# Side-chain replacements in a nanobody against a Flavobacteriaceae protein

The target was a carboxypeptidase-like regulatory domain-containing protein from Flavobacteriaceae, possibly a single domain of it. The site combined strands and loops, with both hydrophobic and charged side chains.

Target sequence: MKNCKKTTLILLILIFQKSFGQENIITGKVVDNQLTELPMALIKCGSKIIDTTDFSGNFKFKLTPEIKKITIEFIGFDSETITISGNCNVIEVVMLESGIYDFVSLKTAERKRNRRRNKLLPKLYAEAYQKKIFRNEKPCW

Starting nanobody (VHH): EVQLVESGGGLVQAGGSLRLSCVASGISIDLKVMAWYRQPPGNERDWVATIDLKKTYYADSVKGRFTVSRDNAKNTLYLQMNSLEPEDTATYYCWDQLREIWGQGTLVTVSS

Structure prediction before any mutation:
Amino acid sequence: MKNCKKTTLILLILIFQKSFGQENIITGKVVDNQLTELPMALIKCGSKIIDTTDFSGNFKFKLTPEIKKITIEFIGFDSETITISGNCNVIEVVMLESGIYDFVSLKTAERKRNRRRNKLLPKLYAEAYQKKIFRNEKPCW
Amino acid sequence: EVQLVESGGGLVQAGGSLRLSCVASGISIDLKVMAWYRQPPGNERDWVATIDLKKTYYADSVKGRFTVSRDNAKNTLYLQMNSLEPEDTATYYCWDQLREIWGQGTLVTVSS
């Protein structure tokens, strides 16, 4: 993907950010719906893998102007798409195991996924914060 | 060159068991996220099971009947399938999440 040229983008970030003395670094953590860390989850920009989570579920990459959203993928889980905003540098994600919407249309699967997300995620994010797994009570993304 | 080769499929009666193997070459499967998928006749591939560094995960349709495991000494991923049903009839594939590589598949046919 031409919007995800990691090597070229790293050089541009360094040049652009010198006047303010700070690199724009995105960090984050990925856990499953039982709040267990998900190692080796894929962090993608388009089809390009830009990072993977480590054994503790943590990821880190340098943000460039061409990275406007990322997708987090793990086999057997619903993917999460995150639009990068200027005030959200720590991305904490609970991923849900895929539900029983195999063999249905893409539109139907999306509706079921959204229902499940709305039902489960607020409680899981609150629990992750209360257990000090996440730093923030609600995702900033 | 990286290859994944599945084996162990065959014809089995309902209620029976099979163990599928996926032998990897060119990479180590240790500390990798690996998965099993299946493709029923005339249908798309469906996720079956995932093994990561900490846990295993299963599709609802196979929970309690199938077990994914690995043997690092043999560089082999296994799928133990118990209490097989005709609906389990499919070509089974292993998958390396990072490399996005499929094997050739092994056919499992479950007769009633």
């Amino acid at each position: 993907m031409k919007n995800c040229k990691k090597t070229t983008l790293i050089l541009l970030i360094l040049i652009f950010q010198k006047s303010f003395g700070q690199e724009n670094i995105i960090t984050g953590k990925v856990v499953d719906n039982q709040l267990t860390e998900l190692p080796m989850a894929l962090i993608k920009c388009g089809s390009k893998i830009i990072d993977t989570t480590d054994f503790s579920g943590n990821f880190k990459f340098k943000l460039t102007p061409e990275i406007k959203k990322i997708t987090i993928e793990f086999i057997g889980f619903d993917s999460e798409t995150i639009t990068i905003s200027g005030n959200c540098n720590v991305i904490e994600v609970v991923m849900l195991e895929s539900g029983i919407y195999d063999f249905v249309s893409l539109k139907t699967a999306e509706r079921k996924r959204n229902r499940r997300r709305n039902k489960l995620l607020p409680k899981l994010y609150a629990e992750a914060y209360q257990k000090k797994i996440f730093r923030n009570e609600k995702p900033c993304w | 060159e990286v290859q994944l080769v599945e084996s162990g499929g065959g014809l089995v009666q309902a209620g029976g068991s099979l163990r599928l193997s996926c032998v990897a070459s060119g990479i180590s499967i240790d500390l990798k996220v690996m998965a099993w998928y299946r493709q029923p006749p005339g249908n798309e591939r469906d996720w079956v099971a995932t093994i990561d560094l900490k846990k295993t995960y299963y599709a609802d349709s196979v929970k309690g009947r199938f077990t994914v495991s690995r043997d690092n000494a043999k560089n082999t991923l296994y799928l133990q399938m118990n209490s097989l049903e005709p609906e389990d009839t499919a070509t089974y594939y292993c998958w390396d999440q990072l490399r996005e590589i499929w094997g050739q598949g092994t056919l499992v046919t479950v007769s009633s």

All structures and binding effects described here were predicted by computation, and none was measured. Residues are numbered sequentially along each chain, without an antibody numbering scheme.

In the starting model, the binder's CDR2 lay against target Asp32, Glu37, Pro39, Phe55 and Phe74. Binder Ala35, Tyr37, Trp47, Thr50, Trp95 and Gln97 surrounded target Ile75. A script chose the replacements, and each mutant was compared with the parent sequence, meaning the best design up to that point.

## Leu53 to Ile

Binder Leu53, in CDR2, rested against target Pro39 and Phe55. The isoleucine mutant outperformed the starting design in silico and became the parent sequence. Ile53 kept both contacts, and neighboring Lys54 gained one with target Pro39, so the altered side-chain shape may have let the loop settle closer.

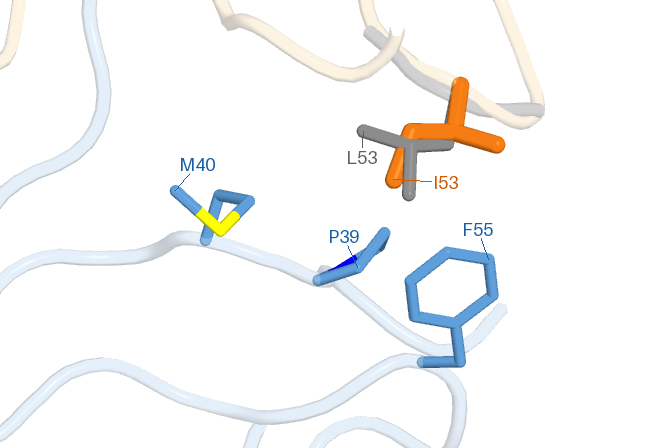
Leu53 to Ile, with the old side chain in gray, the new one in orange, and target Pro39, Met40 and Phe55 in blue. Here and below, any dashes link polar atoms that lie close in one sampled model; only those that persist from model to model count as bonds in the text.

## Asp52 to Ile and Tyr57 to Met

In CDR2, Asp52 touched target Pro39 and Phe74, while Tyr57 hydrogen-bonded to target Asp32 and lay against Leu38, Phe74, Phe77 and Glu97. Replacing both was predicted to be severely damaging, and the mutant was discarded. It could not be placed reliably on the target. Methionine lacks tyrosine's ring and hydroxyl, a plausible cost, but the isoleucine may also have contributed.

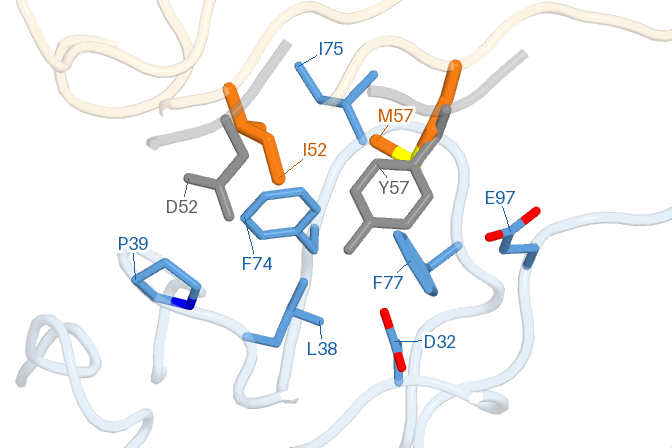
Tyr57 to Met and Asp52 to Ile, near target Asp32, Leu38, Pro39, Phe74 and Phe77.

## Lys54 to Ile and Leu98 to Thr

Binder Lys54 formed a salt bridge with target Glu37, touched Pro39 and hydrogen-bonded to the Phe55 backbone. Leu98, in CDR3, only grazed target Leu42 and Ile49. The double mutant was far inferior by the score and was dropped. No dependable binding geometry emerged, perhaps because isoleucine cannot supply lysine's positive charge, although the two replacements were not separated.

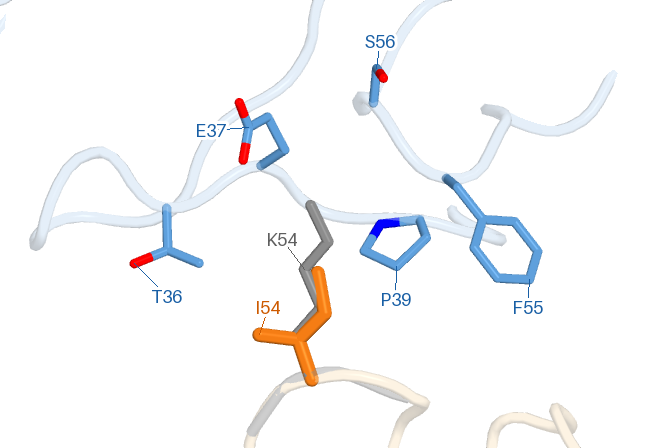
Lys54 to Ile, laid onto the earlier design's pose beside target Glu37, Pro39 and Phe55.

## Leu31 to Asn

Leu31, in CDR1, leaned on target Phe55. Asparagine here was predicted to be advantageous and was carried forward. Asn31 gave up that contact and only brushed target Met40, so the contacts did not explain the gain. A polar side chain may simply have suited this edge of the interface.

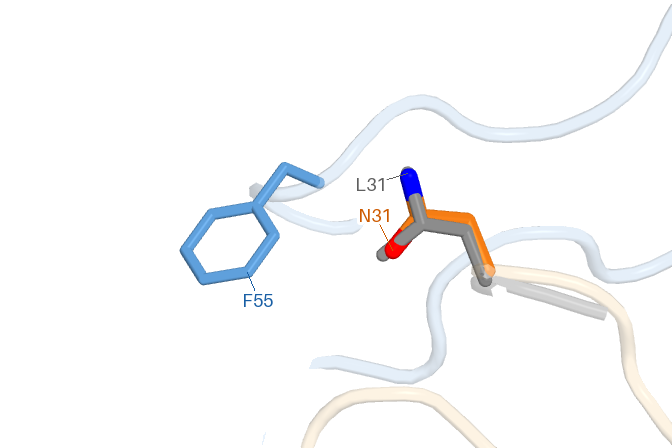
Leu31 to Asn, shown with target Phe55.

## Lys55 to His and Tyr57 to Ser

Both CDR2 residues engaged target Asp32, Lys55 by a salt bridge and Tyr57 by a hydrogen bond. The lysine also hydrogen-bonded to target Gln34 and touched Thr36. Together the replacements were predicted to destabilize the complex greatly, and the parent sequence stood. The mutant's position on the target was uncertain. A shorter, mostly neutral histidine and a small serine probably could not maintain this polar network or the tyrosine's packing.

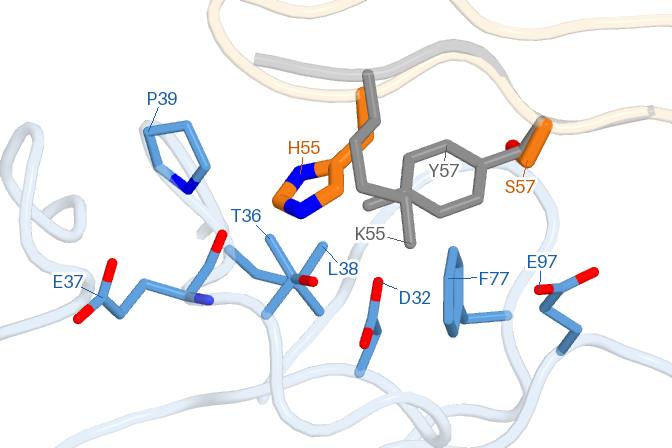
Tyr57 to Ser and Lys55 to His, overlaid on the earlier design's pose with target Asp32, Thr36, Leu38 and Phe77.

## Lys54 to Glu and Leu98 to Glu

Binder Lys54 still paired with target Glu37, and binder Leu98 lay at the fringe of target Leu42, Ile49 and Thr52. With glutamate at both positions, the mutant underperformed badly in silico and was rejected. There was no trustworthy model of its complex. Repulsion from Glu37 was a likely factor, but both mutants that removed Lys54 also changed Leu98, so the lysine's role remained an inference.

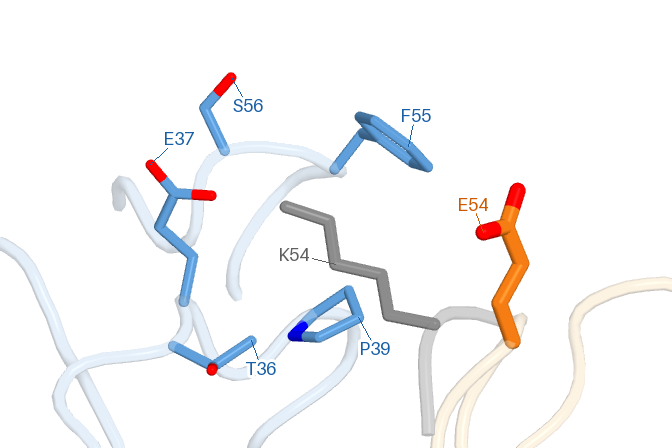
Lys54 to Glu, superimposed on the earlier design's pose near target Thr36, Glu37 and Phe55.

## Asp52 to Ser

Binder Asp52 held a carboxylate against nonpolar target Pro39 and Phe74. Serine was predicted to stabilize the complex, and it entered the parent sequence. Ser52 touched only Phe74. Burying a charge without a partner is costly, so a small neutral residue probably fitted this spot better.

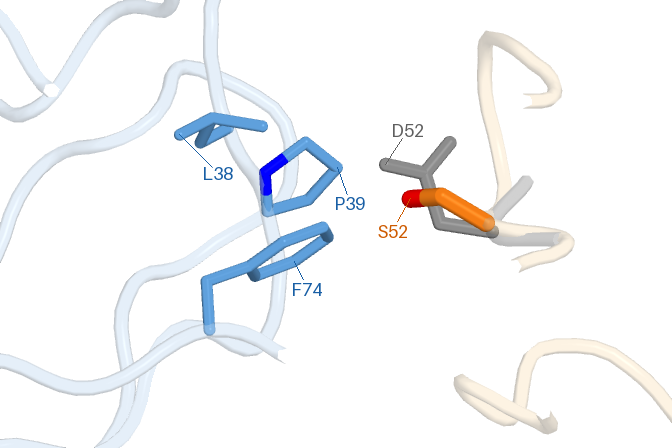
Asp52 to Ser, beside target Leu38, Pro39 and Phe74.

## Ser52 to Thr

Threonine added a methyl group to binder Ser52, which sat against target Phe74. This mutant was inferior by the score, and serine stayed. Thr52 still reached Phe74, but binder Tyr57 lost its contact with that ring. The branched side chain may have disturbed the packing nearby.

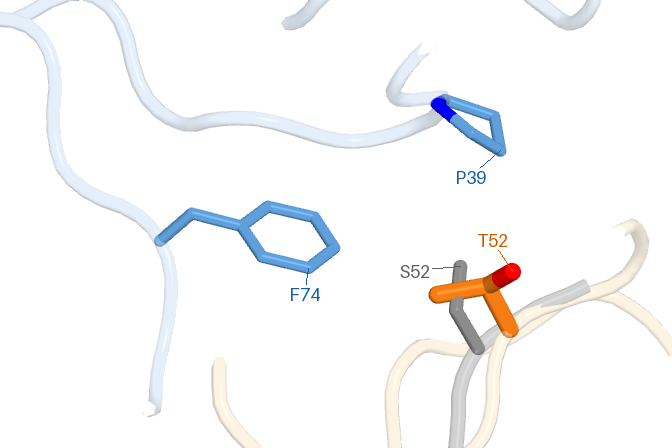
Ser52 to Thr, with target Pro39 and Phe74.

## Gln97 to Tyr

Gln97, in CDR3, hydrogen-bonded to the backbones of target Met40 and Ile75 and lay against Leu42 and Ile75. Its replacement by tyrosine was predicted to be damaging and was not kept. Tyr97 preserved the packing but traded those bonds for one to the target Glu73 backbone. Elsewhere, binder Thr50 and Leu98 gained contacts with target Phe74 and Met40, respectively. These apparently did not make up for an amide that could bridge separate stretches of backbone.

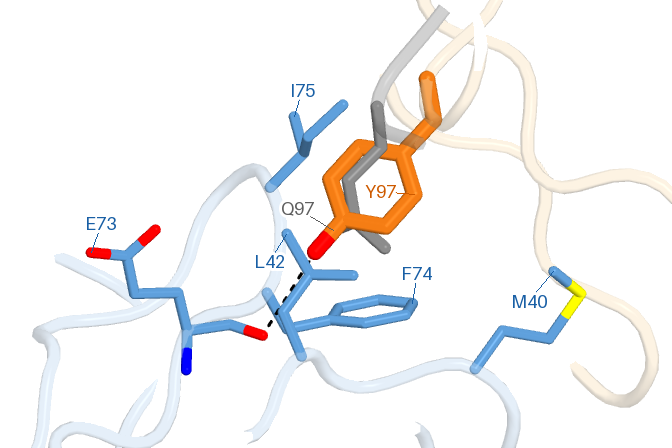
Gln97 to Tyr, among target Met40, Leu42, Glu73 and Ile75.

## Tyr57 to Trp and Gln97 to Arg

Binder Tyr57 sat among target Asp32, Leu38, Phe74, Phe77 and Glu97, while binder Gln97 linked target Met40 and Ile75. Enlarging both gave a mutant that underperformed by a wide margin in silico, leaving the parent sequence unchanged. The prediction settled on no convincing arrangement. Either side chain may have been too bulky or unable to reproduce the original hydrogen bonds.

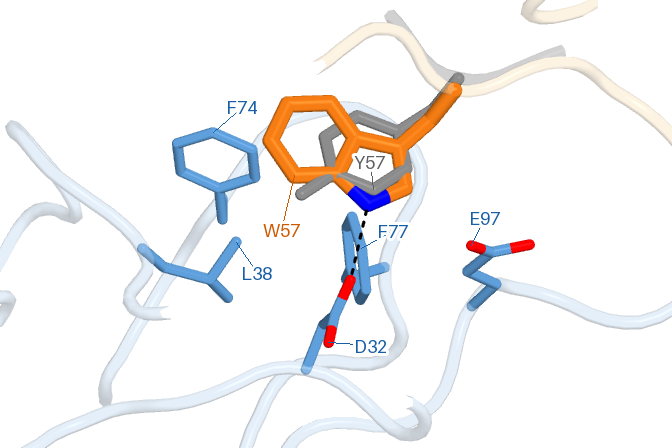
Tyr57 to Trp, with target Asp32, Leu38, Phe74, Phe77 and Glu97.

## Thr50 to Ser

Thr50, in CDR2, pressed against target Ile75 and hydrogen-bonded to its backbone. Serine was predicted to be strongly damaging, so threonine was retained. Ser50 kept the hydrogen bond but lost the packing, which suggested that threonine's methyl group was an important part of the enclosure around Ile75.

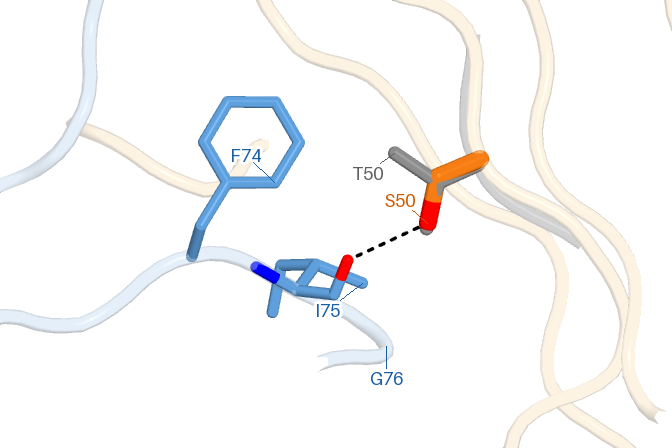
Thr50 to Ser, next to target Phe74, Ile75 and Gly76.

## Thr50 to Tyr

The same binder threonine, set against target Ile75, was exchanged for tyrosine. By the score this mutant was far inferior, and it was set aside. It had no reliable bound position. The aromatic ring probably did not fit a space suited to threonine.

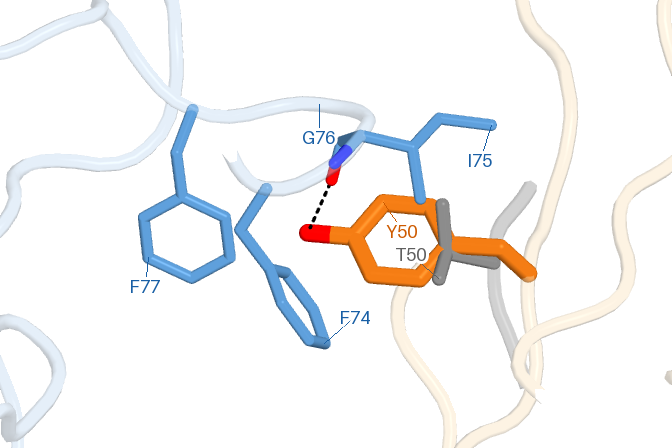
Thr50 to Tyr, near target Phe74, Ile75, Gly76 and Phe77.

## Ile53 to Glu and Trp95 to Ile

Binder Ile53 contacted target Pro39 and Phe55, and Trp95, in CDR3, contacted target Ile75. The double mutant was superior by the score and became the parent sequence. Glu53 kept only the Phe55 contact, Ile95 scarcely reached Ile75, and binder Lys54 gained packing against target Glu37. That closer fit may have helped, but the sparser contacts at the replaced positions did not explain the gain, and neither replacement could be credited alone.

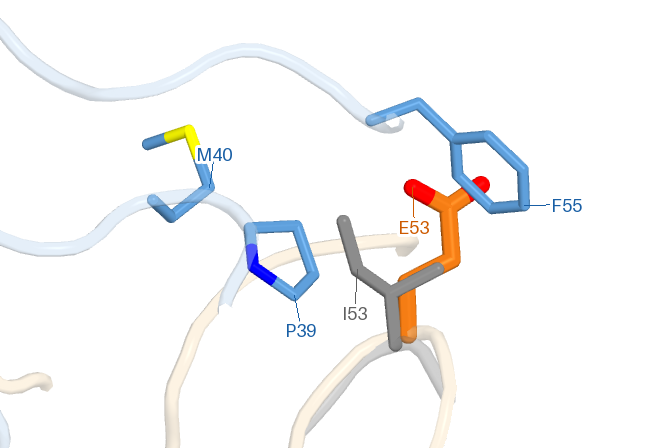
Ile53 to Glu, with target Pro39, Met40 and Phe55.

## Ser28 to Ile and Lys32 to Leu

In CDR1, Ser28 had no consistent contact with the target, and Lys32 only skimmed target Met40. The pair of replacements was predicted to be advantageous, and both were kept. Ile28 still made no lasting contact and Leu32 touched Met40 just as lightly, so the contacts offered no explanation. An effect on the loop's own conformation was possible.

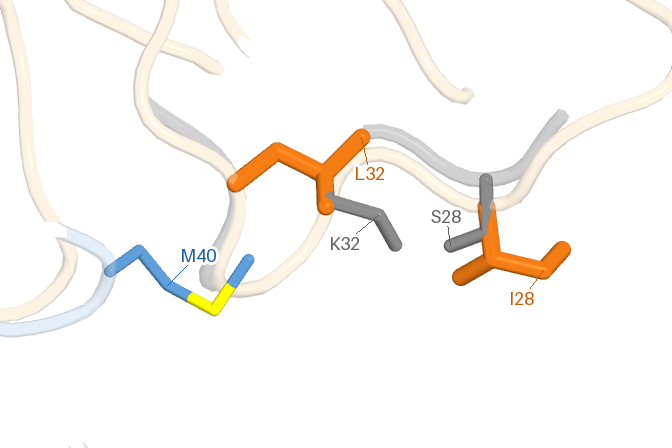
Lys32 to Leu and Ser28 to Ile, shown with target Met40.

## Asn31 to Leu and Lys55 to Arg

Binder Asn31 lay just within reach of target Met40, while binder Lys55 engaged target Asp32, Gln34 and Thr36. Restoring leucine and introducing arginine was predicted to destabilize the complex markedly, and neither was adopted. Leu31 hardly touched Met40, and Arg55 kept the lysine's interactions while adding packing against Gln34. However, binder Ser52 lost the contact it by then made with target Pro39, and binder Lys54 lost both its packing against target Glu37 and its bond to the Phe55 backbone. The larger arginine may have shifted CDR2, though leucine had already been the less favored residue at position 31.

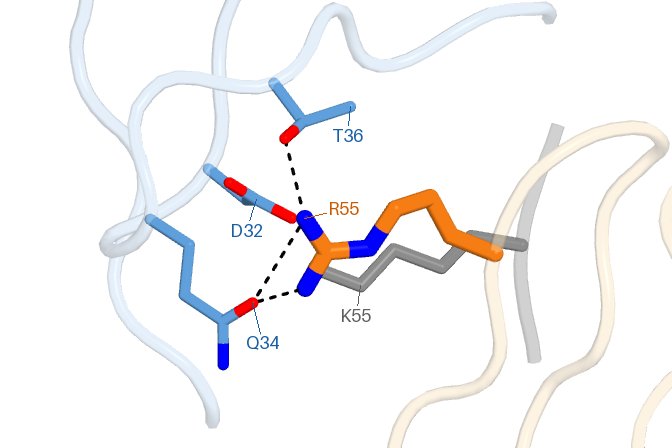
Lys55 to Arg, beside target Asp32, Gln34 and Thr36.

## Thr50 to Gly and Gln97 to Ser

Binder Thr50 and Gln97 both lay against target Ile75 and hydrogen-bonded to its backbone. In silico, the mutant with both shortened greatly underperformed the parent sequence, which was retained. No credible bound arrangement was found. Glycine has no side chain and serine lacks glutamine's reach, so the hold on Ile75 was probably weakened, in line with the single replacements at these positions.

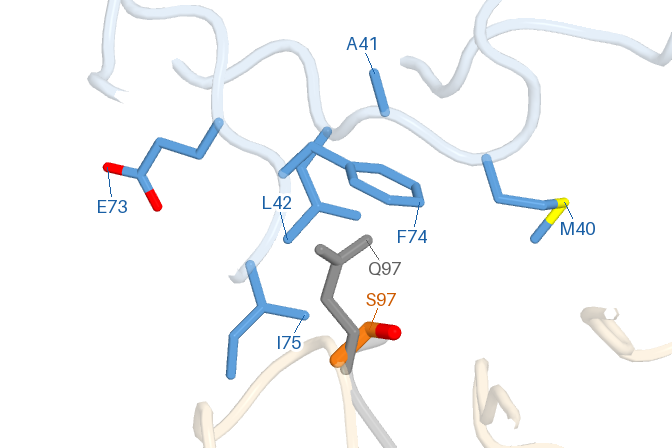
Gln97 to Ser, with target Met40, Leu42, Phe74 and Ile75.

## The resulting design

The best design carried Ser28 to Ile, Leu31 to Asn, Lys32 to Leu, Asp52 to Ser, Leu53 to Glu and Trp95 to Ile. It was far superior to the starting nanobody by the score, and its interface was predicted with confidence.

Final sequence: EVQLVESGGGLVQAGGSLRLSCVASGIIIDNLVMAWYRQPPGNERDWVATISEKKTYYADSVKGRFTVSRDNAKNTLYLQMNSLEPEDTATYYCIDQLREIWGQGTLVTVSS

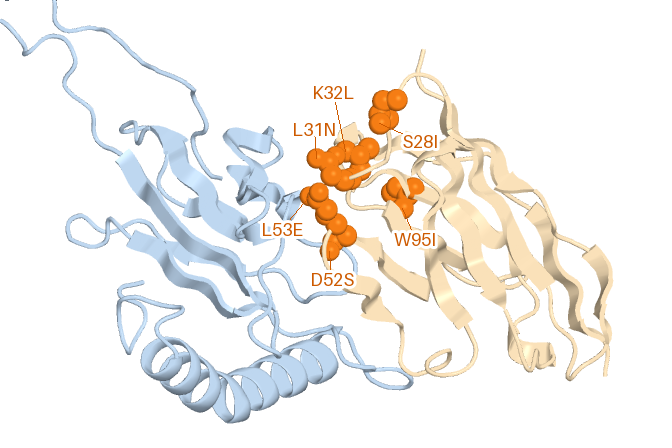
The whole final complex, with the target in pale blue, the binder in pale orange, and side chains that differ from the start as orange spheres.

## What this target wants from a binder

The predictions favored a close enclosure of target Ile75, with binder Ala35, Tyr37 and Trp47 around it and Thr50 and Gln97 bonding to its backbone. Position 50 preferred threonine to both a smaller and a larger side chain, and position 97 preferred glutamine's amide to an aromatic ring.

They also favored lysines at binder positions 54 and 55, opposite target Glu37 and Asp32, and a tyrosine at 57 that combined ring packing with a hydrogen bond to Asp32. Every mutant altering one of these three was predicted to be far worse, although each carried a second replacement.

The predicted gains came from around these anchors: a small, neutral, unbranched serine at binder position 52, a polar asparagine at 31, and the pairs Glu53 with Ile95 and Ile28 with Leu32. The predictions argued against an acidic or branched residue at 52, against resizing Thr50, and against giving up the salt bridges or backbone hydrogen bonds, even in exchange for more packing.